Researcher: The target is a DUF3489 domain-containing protein from Hyphomicrobiales, and the binder is a 92-residue minibinder. These are the two sequences.
Target: MRSVESKAERVAAAKTPVKVDEPRAERVTKQERVLTLLSRTDGASIEEMMQATDWQQHSVRGFLAGTVKRKLGFLLTSLKLDDGVRRYRIETRRAR
Starting design: SEEEEELKELEWLLEVFKMFLEDEADKDDEEEMEKFGEFIYKRVSANSRKFQRLFRRKLKKLLEEYKGKINSSLYRFVIEFLKFIKDLINSQ

The two are predicted to dock like this:
Amino acid sequence: MRSVESKAERVAAAKTPVKVDEPRAERVTKQERVLTLLSRTDGASIEEMMQATDWQQHSVRGFLAGTVKRKLGFLLTSLKLDDGVRRYRIETRRAR
Amino acid sequence: SEEEEELKELEWLLEVFKMFLEDEADKDDEEEMEKFGEFIYKRVSANSRKFQRLFRRKLKKLLEEYKGKINSSLYRFVIEFLKFIKDLINSQ
């Protein structure tokens, strides 16, 4: 087998697990993870959702605007806390 | 219809932009502004010239709504981004 250490450095740095190339099953799991975070009483920050999914910031915002609010129809609210961090939250009860 | 899907894309992209403005209003994160700009530009450039013109018009209105609510760095970023979109439209 050939050595690829120099190429491996470039390949590792060029590894791009962009959301477009993710398997469908893994993407669904990440979406469920974000919904779980948003369902918490305290909700979640953009950073927390990024960490849970390994998504870029804009991908998280896209999911909130397109899937959470529009497709799923959740009421998405946000509040900036005393520490300056904005947290997003959804209402988990639909009947009322 | 094709018009309904284009409108949904436009509204989605503007909502994403609005969220960015709200979150970055008191930050000065040039790396995130660059990444965000590249993301939006790629989406806008993949759409029709009609879409691009409408997007630019609505983004200008959005910026006016947030003037005074965002820091100068973010304001400058959006102004420069509007110039990139204008150049895109004119290059076609």
How does the starting design sit on the target?

Modeller: It leans mostly on its first helix, with a smaller contribution from the second. In the model, binder W12 lies against target G62 and A65 and its side chain hydrogen-bonds to the backbone of G62. V16, M19 and F20 rest on target R61, and M19 also reaches L64. Around them is a ring of charge: binder E11 pairs with target R70, E15 with K69, D23 with R61 and R86, E24 with R61, and D26, in the loop after the helix, with K80. D23 also hydrogen-bonds to target Y88. K8 contributes through its backbone, which hydrogen-bonds to R70. From helix 2, E32 lies against Q57 and F39 against H58.

Researcher: How firm is all this?

Modeller: The structures and the binding outcomes are both computed estimates; nobody has measured them. Each change is judged against the template, meaning the best design so far, and joins it only if it is predicted to do better.

Researcher: The first round is F36I, on helix 2. Is predicted binding increased, decreased or unchanged?

Modeller: Increased, according to the prediction, so I36 enters the template. F36 only grazes target H58, and I36 has no lasting contact with the target at all. The salt bridge between binder E24 and target R61 also disappears. The contacts therefore don't explain the gain. One possibility is that a smaller aliphatic side chain suits the binder's own packing better here.

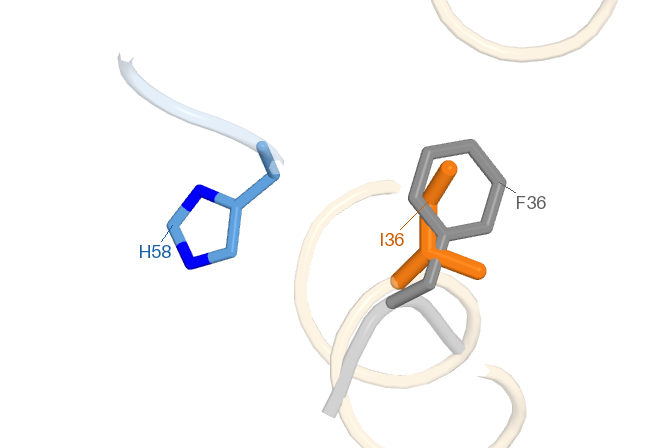
F36I on the binder, old side chain gray and new one orange, near target H58 in blue. The close-ups each come from a single predicted structure, whose polar contacts are dashed; the text counts only contacts that most of the models share.

Researcher: Next is K8W/V16Y, two changes on helix 1. Suppose both are present: is this a poorer binder?

Modeller: Yes, a much poorer one by prediction, and the template stays as it is. K8 offers its backbone to target R70, while V16 lies against R61. With both residues replaced by large aromatics, the model no longer settles on a trustworthy placement, so there are no new contacts to read. Bulk is a plausible problem, but the pair doesn't show which change does the damage.

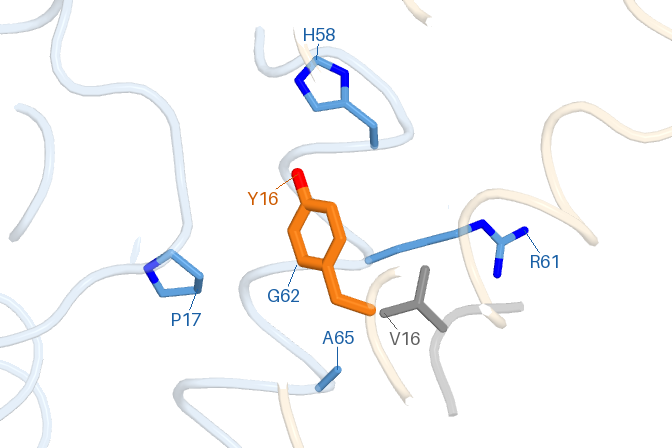
V16Y on the binder, with target P17, H58, R61, G62 and A65.

Researcher: Position 16 again, now alone: V16I. Does it raise, lower or preserve binding?

Modeller: It is predicted to raise it, and I16 joins I36 in the template. V16 touches only target R61; I16 keeps that contact and adds G62. Isoleucine is valine with one more carbon, so the likely reason is a little more greasy surface buried against the target, with the branched shape retained.

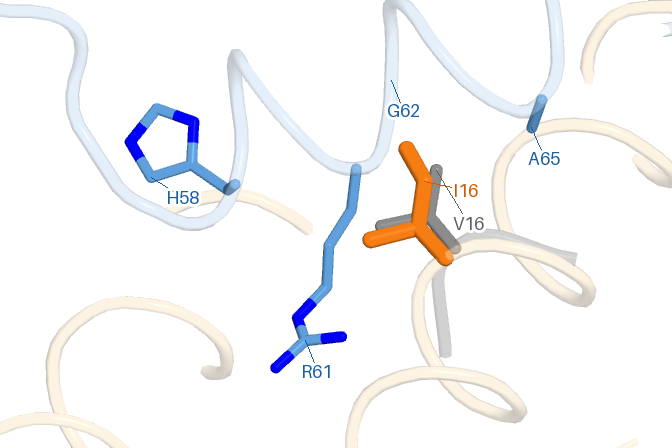
V16I on the binder, with target H58, R61, G62 and A65.

Researcher: Then W12V/F39N, one change on each of the two contacting helices. Does the pair hurt binding?

Modeller: Yes, the prediction is a heavy loss, and the template is unchanged. W12 covers target G62 and A65 and hydrogen-bonds to the backbone of G62; F39 lies against H58. Valine is far smaller than tryptophan and cannot make that side-chain hydrogen bond, and asparagine swaps an aromatic ring for a small polar group. The binder loses its dependable pose, though the two effects can't be separated here.

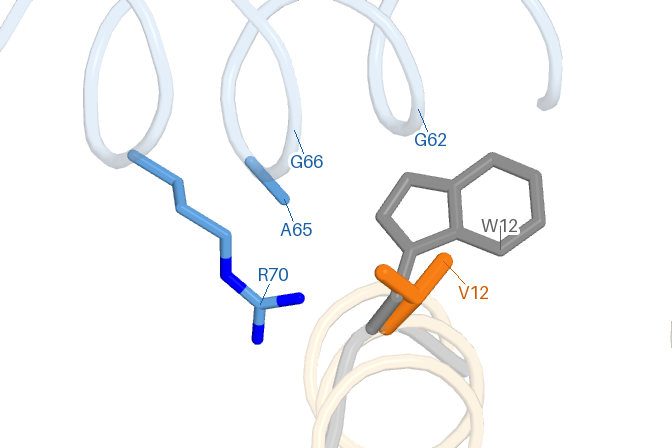
W12V laid onto the earlier design's pose, with target G62, A65, G66 and R70.

Researcher: D23E, near the end of helix 1, keeps the charge and lengthens the side chain. Will it let the binder engage the target more strongly?

Modeller: No, far less strongly by prediction, so D23 stays. The aspartate forms salt bridges with target R61 and R86, lies against both and Y88, and hydrogen-bonds to Y88. The glutamate keeps the R61 bridge and the Y88 hydrogen bond but loses R86 and the packing on Y88. Binder F20 also comes away from R61. The negative charge is still there, so the extra length is the likely culprit.

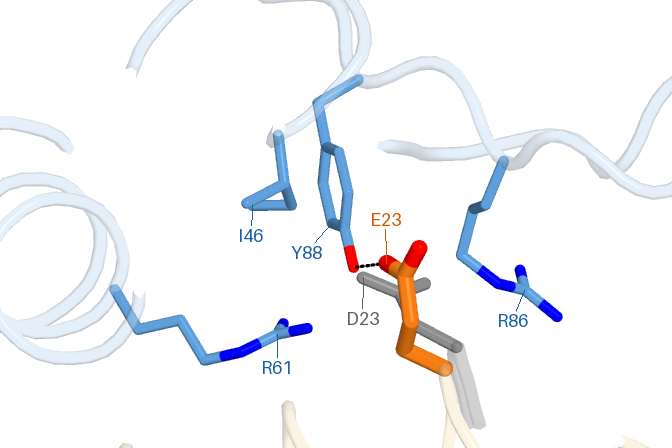
D23E on the binder, with target I46, R61, R86 and Y88.

Researcher: E38A, on helix 2, removes a charge. Does it disrupt the association?

Modeller: No, the association is predicted to be essentially unaffected, and the template keeps E38. Neither the glutamate nor the alanine has a lasting contact with the target. That fits the flat result: this charge seems to play no direct part in the interface.

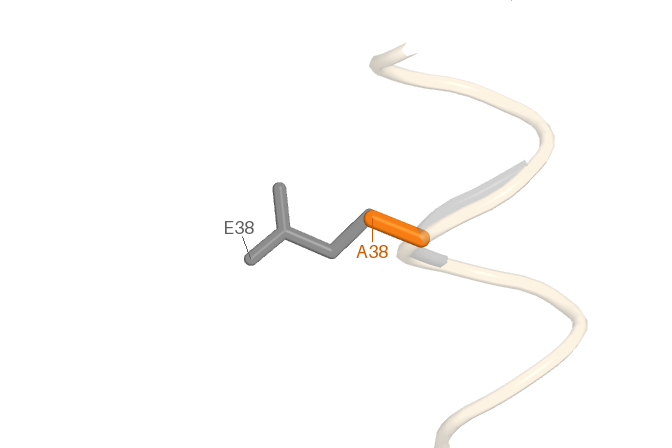
E38A on the binder, with no target residue close enough to be drawn.

Researcher: K8E/F20Q, both on helix 1. Is predicted binding increased, decreased or unchanged?

Modeller: Decreased, plainly but not drastically, in the prediction; neither change is kept. E8 holds the same backbone hydrogen bond to target R70 and still lies against it. F20 packs on target Q57 and R61, whereas Q20 hydrogen-bonds to both and packs only on R61. Elsewhere, I36 gains H58 and D23 loses its packing on Y88. Perhaps the new polar contacts don't repay the lost aromatic surface, but the pair leaves that unproven.

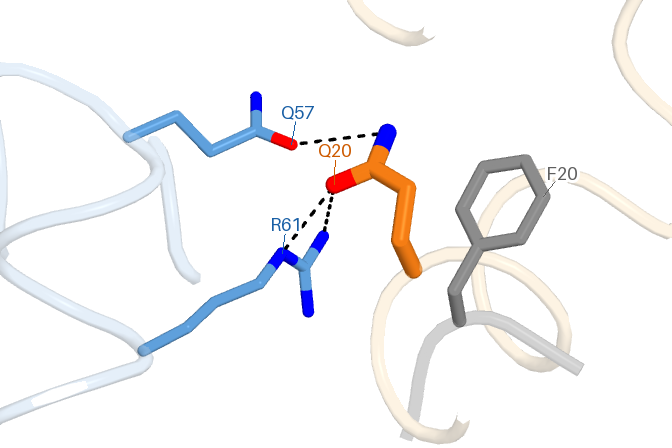
F20Q on the binder, with target Q57 and R61.

Researcher: F39L, on helix 2, trades one greasy side chain for another. Suppose it is present: a poorer binder?

Modeller: Yes, a much poorer one, the model predicts, so F39 remains. The phenylalanine lies against target H58; with leucine, the predicted complex has no reliable arrangement. Leucine is still hydrophobic, so greasiness alone appears not to be enough. The flat aromatic ring next to the histidine's own ring may be what matters.

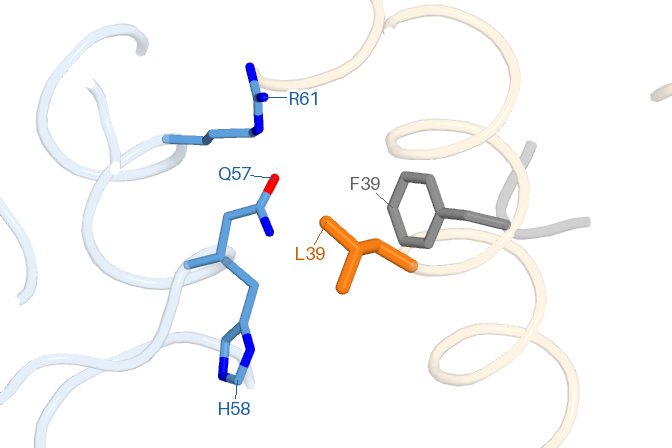
F39L on the binder, with target Q57, H58 and R61.

Researcher: K8A, by itself on helix 1. Does it raise, lower or preserve binding?

Modeller: It is predicted to preserve it, and with no gain the template keeps K8. The backbone hydrogen bond to target R70 survives, while the lysine side chain's packing on R70 goes. The binder also shifts somewhat on the target. The likely lesson is that position 8 works mainly through its backbone, which alanine provides as well as lysine does.

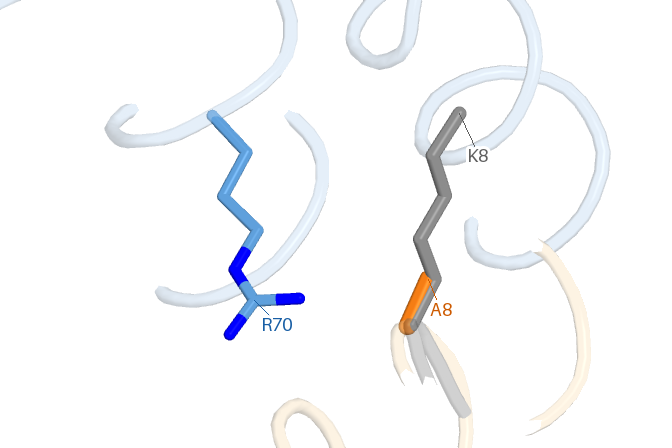
K8A near target R70, with the old binder laid onto the new pose.

Researcher: E11M/F20L, both on helix 1. Does the pair hurt binding?

Modeller: Yes, severely, by the model's estimate, and the template stands. In the current template E11 has no lasting contact with the target; M11 just brushes R70. F20 packs on target Q57 and R61, and L20 keeps only R61. K8's backbone hydrogen bond to R70 and D23's packing on Y88 are lost too, while I36 picks up Q57. Giving up a negative charge near an arginine and an aromatic ring near another could both cost binding, but the blame can't be divided.

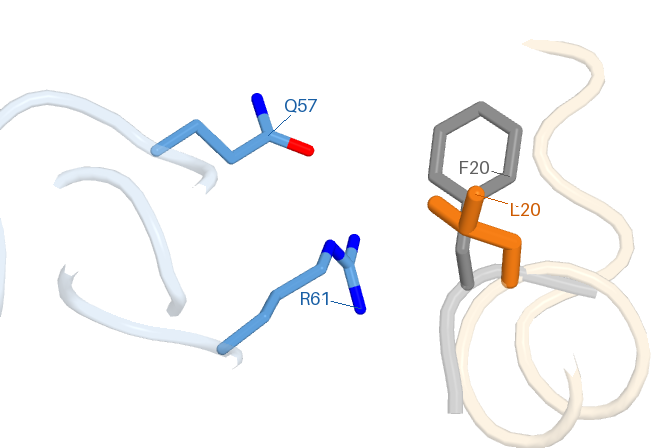
F20L near target Q57 and R61, with the old binder laid onto the new pose.

Researcher: I16E puts a negative charge in the middle of helix 1's contact face. Will the binder engage the target more strongly?

Modeller: No, much less strongly in the prediction, so I16 stays. The isoleucine packs on target R61 and G62; with glutamate, the model can't place the binder dependably. A charge that might pair with R61 doesn't rescue the design. The probable reason is that this spot is greasy and close-packed, and burying a charge there is costly.

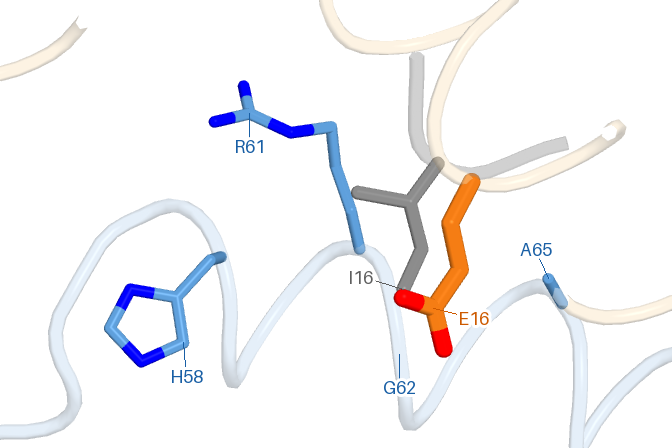
I16E on the binder, with target H58, R61, G62 and A65.

Researcher: K35Q, on helix 2, swaps a positive charge for a neutral polar group. Does it disrupt the association?

Modeller: Yes, strongly, according to the prediction, and K35 is retained. Yet the contacts hardly move: lysine and glutamine both make only passing contact with target Q56 and H58, and I36 even gains H58. Nothing at the interface accounts for so large a drop. The lost charge may matter within the binder itself, but that is a guess.

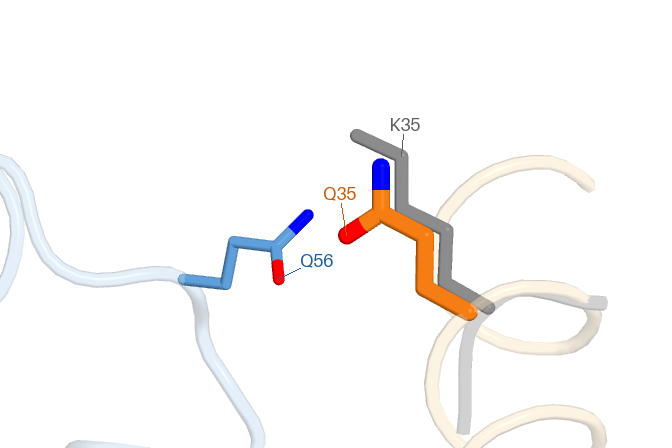
K35Q on the binder, with target Q56.

Researcher: Back to position 16 with I16M, another hydrophobic residue of similar size. Increased, decreased or unchanged?

Modeller: Decreased, and by a wide margin, in the prediction; the template holds. This one is instructive because M16 touches more of the target than I16 does, adding H58 to R61 and G62, and M19 gains A65. Against that, D23 loses its packing on Y88. Counting contacts would mislead here. A flexible, unbranched chain may simply fit this spot less well than a compact, branched one.

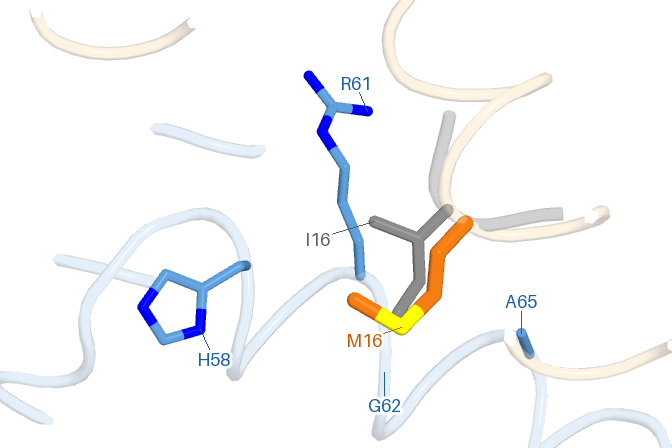
I16M on the binder, with target H58, R61, G62 and A65.

Researcher: E24M/M33Q, one change on helix 1 and one on helix 2. Suppose both are present: a poorer binder?

Modeller: No, a better one by prediction, and both changes enter the template beside I36 and I16. E24 only skims target Q57; M24 skims Q57 and R61. Position 33 has no lasting contact with the target before or after. M19 loses its backbone hydrogen bond to R61, which makes the gain harder to explain. The interface doesn't account for it, and the credit can't be assigned to either change.

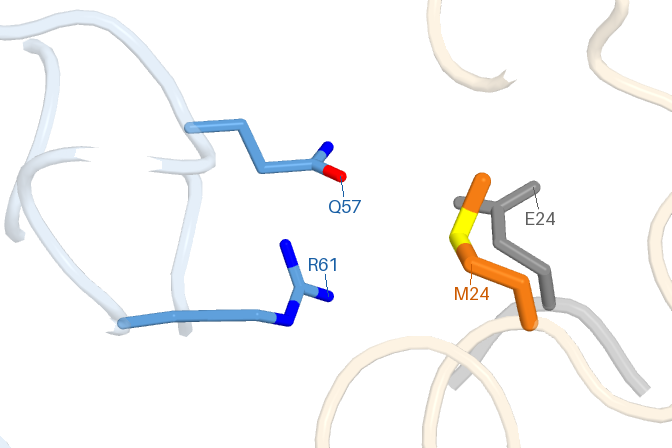
E24M on the binder, with target Q57 and R61.

Researcher: K8A returns, now with K83E on helix 4. Does the pair raise, lower or preserve binding?

Modeller: It is predicted to lower it sharply, so neither is adopted. A8 now only brushes target R70, without the backbone hydrogen bond. Position 83 has no lasting contact with the target either way. K8A alone is neutral on the earlier template, which casts suspicion on K83E, a full charge reversal. The template has changed since then, though, so that remains an inference.

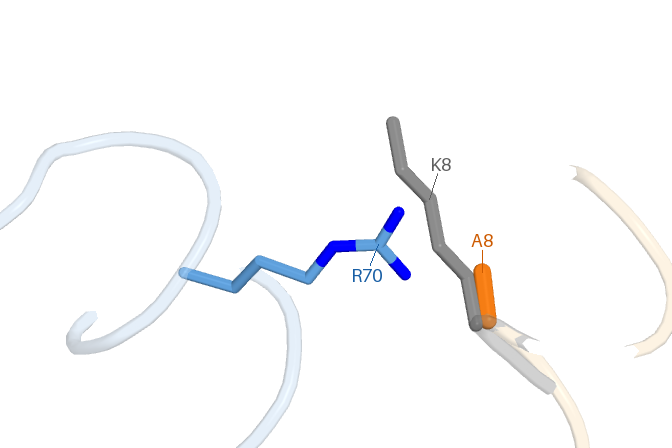
K8A near target R70, with the old binder laid onto the new pose.

Researcher: M19I, on helix 1, puts a branched side chain in place of a long, flexible one. Does it hurt binding?

Modeller: Yes, badly, the prediction says, and M19 stays. The methionine packs on target R61, L64 and Y88 together. With isoleucine, no convincing pose remains. Isoleucine is shorter, so it probably can't span all three. This is the reverse of position 16, where the branched residue is favored over methionine.

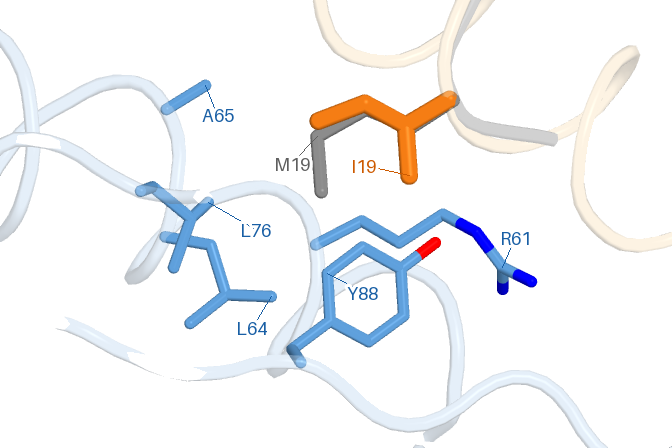
M19I laid onto the earlier design's pose, with target R61, L64, A65, L76 and Y88.

Researcher: K18R/F84V, on helices 1 and 4. Will the binder engage the target more strongly?

Modeller: No, about as strongly by prediction, and the template doesn't change. None of the four side chains, old or new, has a lasting contact with the target. K18R also keeps its positive charge. A flat result is unsurprising for two positions away from the interface.

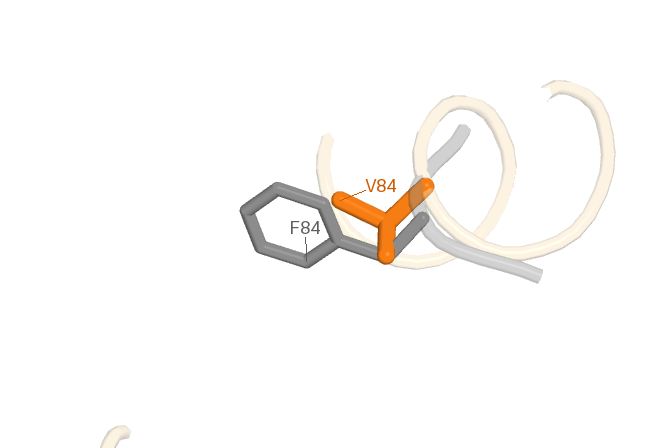
F84V on the binder, with no target residue close enough to be drawn.

Researcher: F20D, this time with nothing else altered. Does it disrupt the association?

Modeller: Yes, very strongly in the prediction, and F20 is kept. The phenylalanine packs on target R61; with aspartate, the binder has no settled position. A negative charge could in principle attract the arginine, but here it doesn't make up for the lost ring. The broad, greasy aromatic surface is probably what this position supplies.

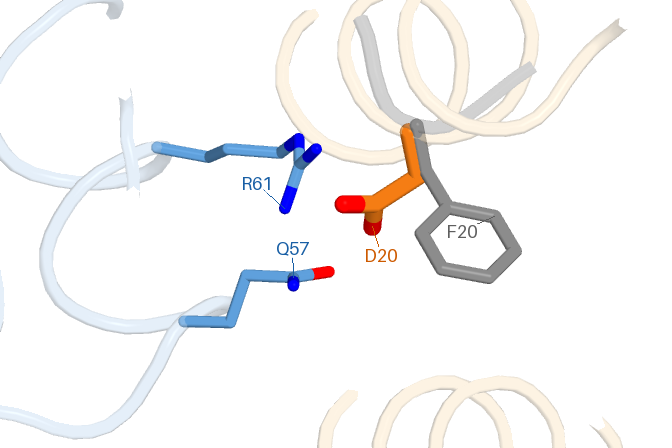
F20D laid onto the earlier design's pose, with target Q57 and R61.

Researcher: And I16H, which places a polar ring on helix 1's contact face. Increased, decreased or unchanged?

Modeller: Decreased, again by a large amount, according to the prediction, so I16 stays. Its packing on target R61 and G62 gives way to a pose the model can't pin down. Histidine is polar and ring-shaped where a compact aliphatic group sits, and either feature could be the problem.

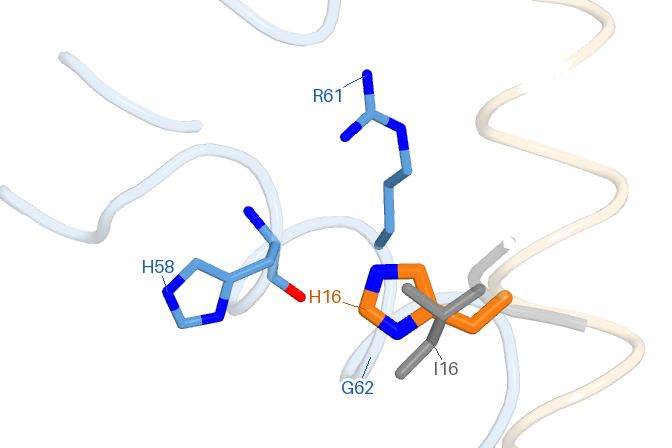
I16H on the binder, with target H58, R61 and G62.

Researcher: So which design comes out on top, and how does it compare with the start?

Modeller: The template as it now stands, carrying F36I, V16I, E24M and M33Q. It is predicted to bind far better than the starting design, with a confidently modelled interface.
Best design: SEEEEELKELEWLLEIFKMFLEDMADKDDEEEQEKIGEFIYKRVSANSRKFQRLFRRKLKKLLEEYKGKINSSLYRFVIEFLKFIKDLINSQ

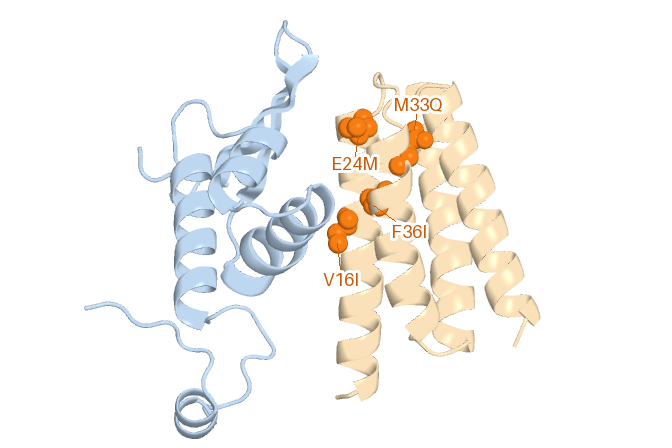
The whole complex, target pale blue and binder pale orange, with the side chains that differ from the starting design as orange spheres.

Researcher: What does this target want from a binder?

Modeller: The predictions favor a first helix that presents a greasy stripe to target R61, G62, L64 and A65, edged with acids. Position 16 wants a compact, branched aliphatic: isoleucine beats valine, while methionine, glutamate and histidine all fare far worse. Position 19 wants methionine's reach across R61, L64 and Y88. Position 20 favors phenylalanine against R61; aspartate fails alone, and glutamine and leucine do poorly in pairs. W12 looks valuable over G62 and A65, but it is tested only together with F39N.

On the charged edge, position 23 wants aspartate, not the longer glutamate, facing R61 and R86. E15 with K69 and D26 with K80 look sensible to keep, though neither is tested. Position 8 tolerates alanine on its own, since its backbone does most of the work. On helix 2, position 39 wants phenylalanine against H58, and K35 is best left alone even though its contacts don't say why.

What to avoid is a charge or a polar ring at position 16, the loss of the aromatic ring at 20 or 39, and the assumption that more contacts mean better binding. The gains from F36I and E24M/M33Q aren't explained by contacts with the target, so they are weaker guides for a new design than V16I.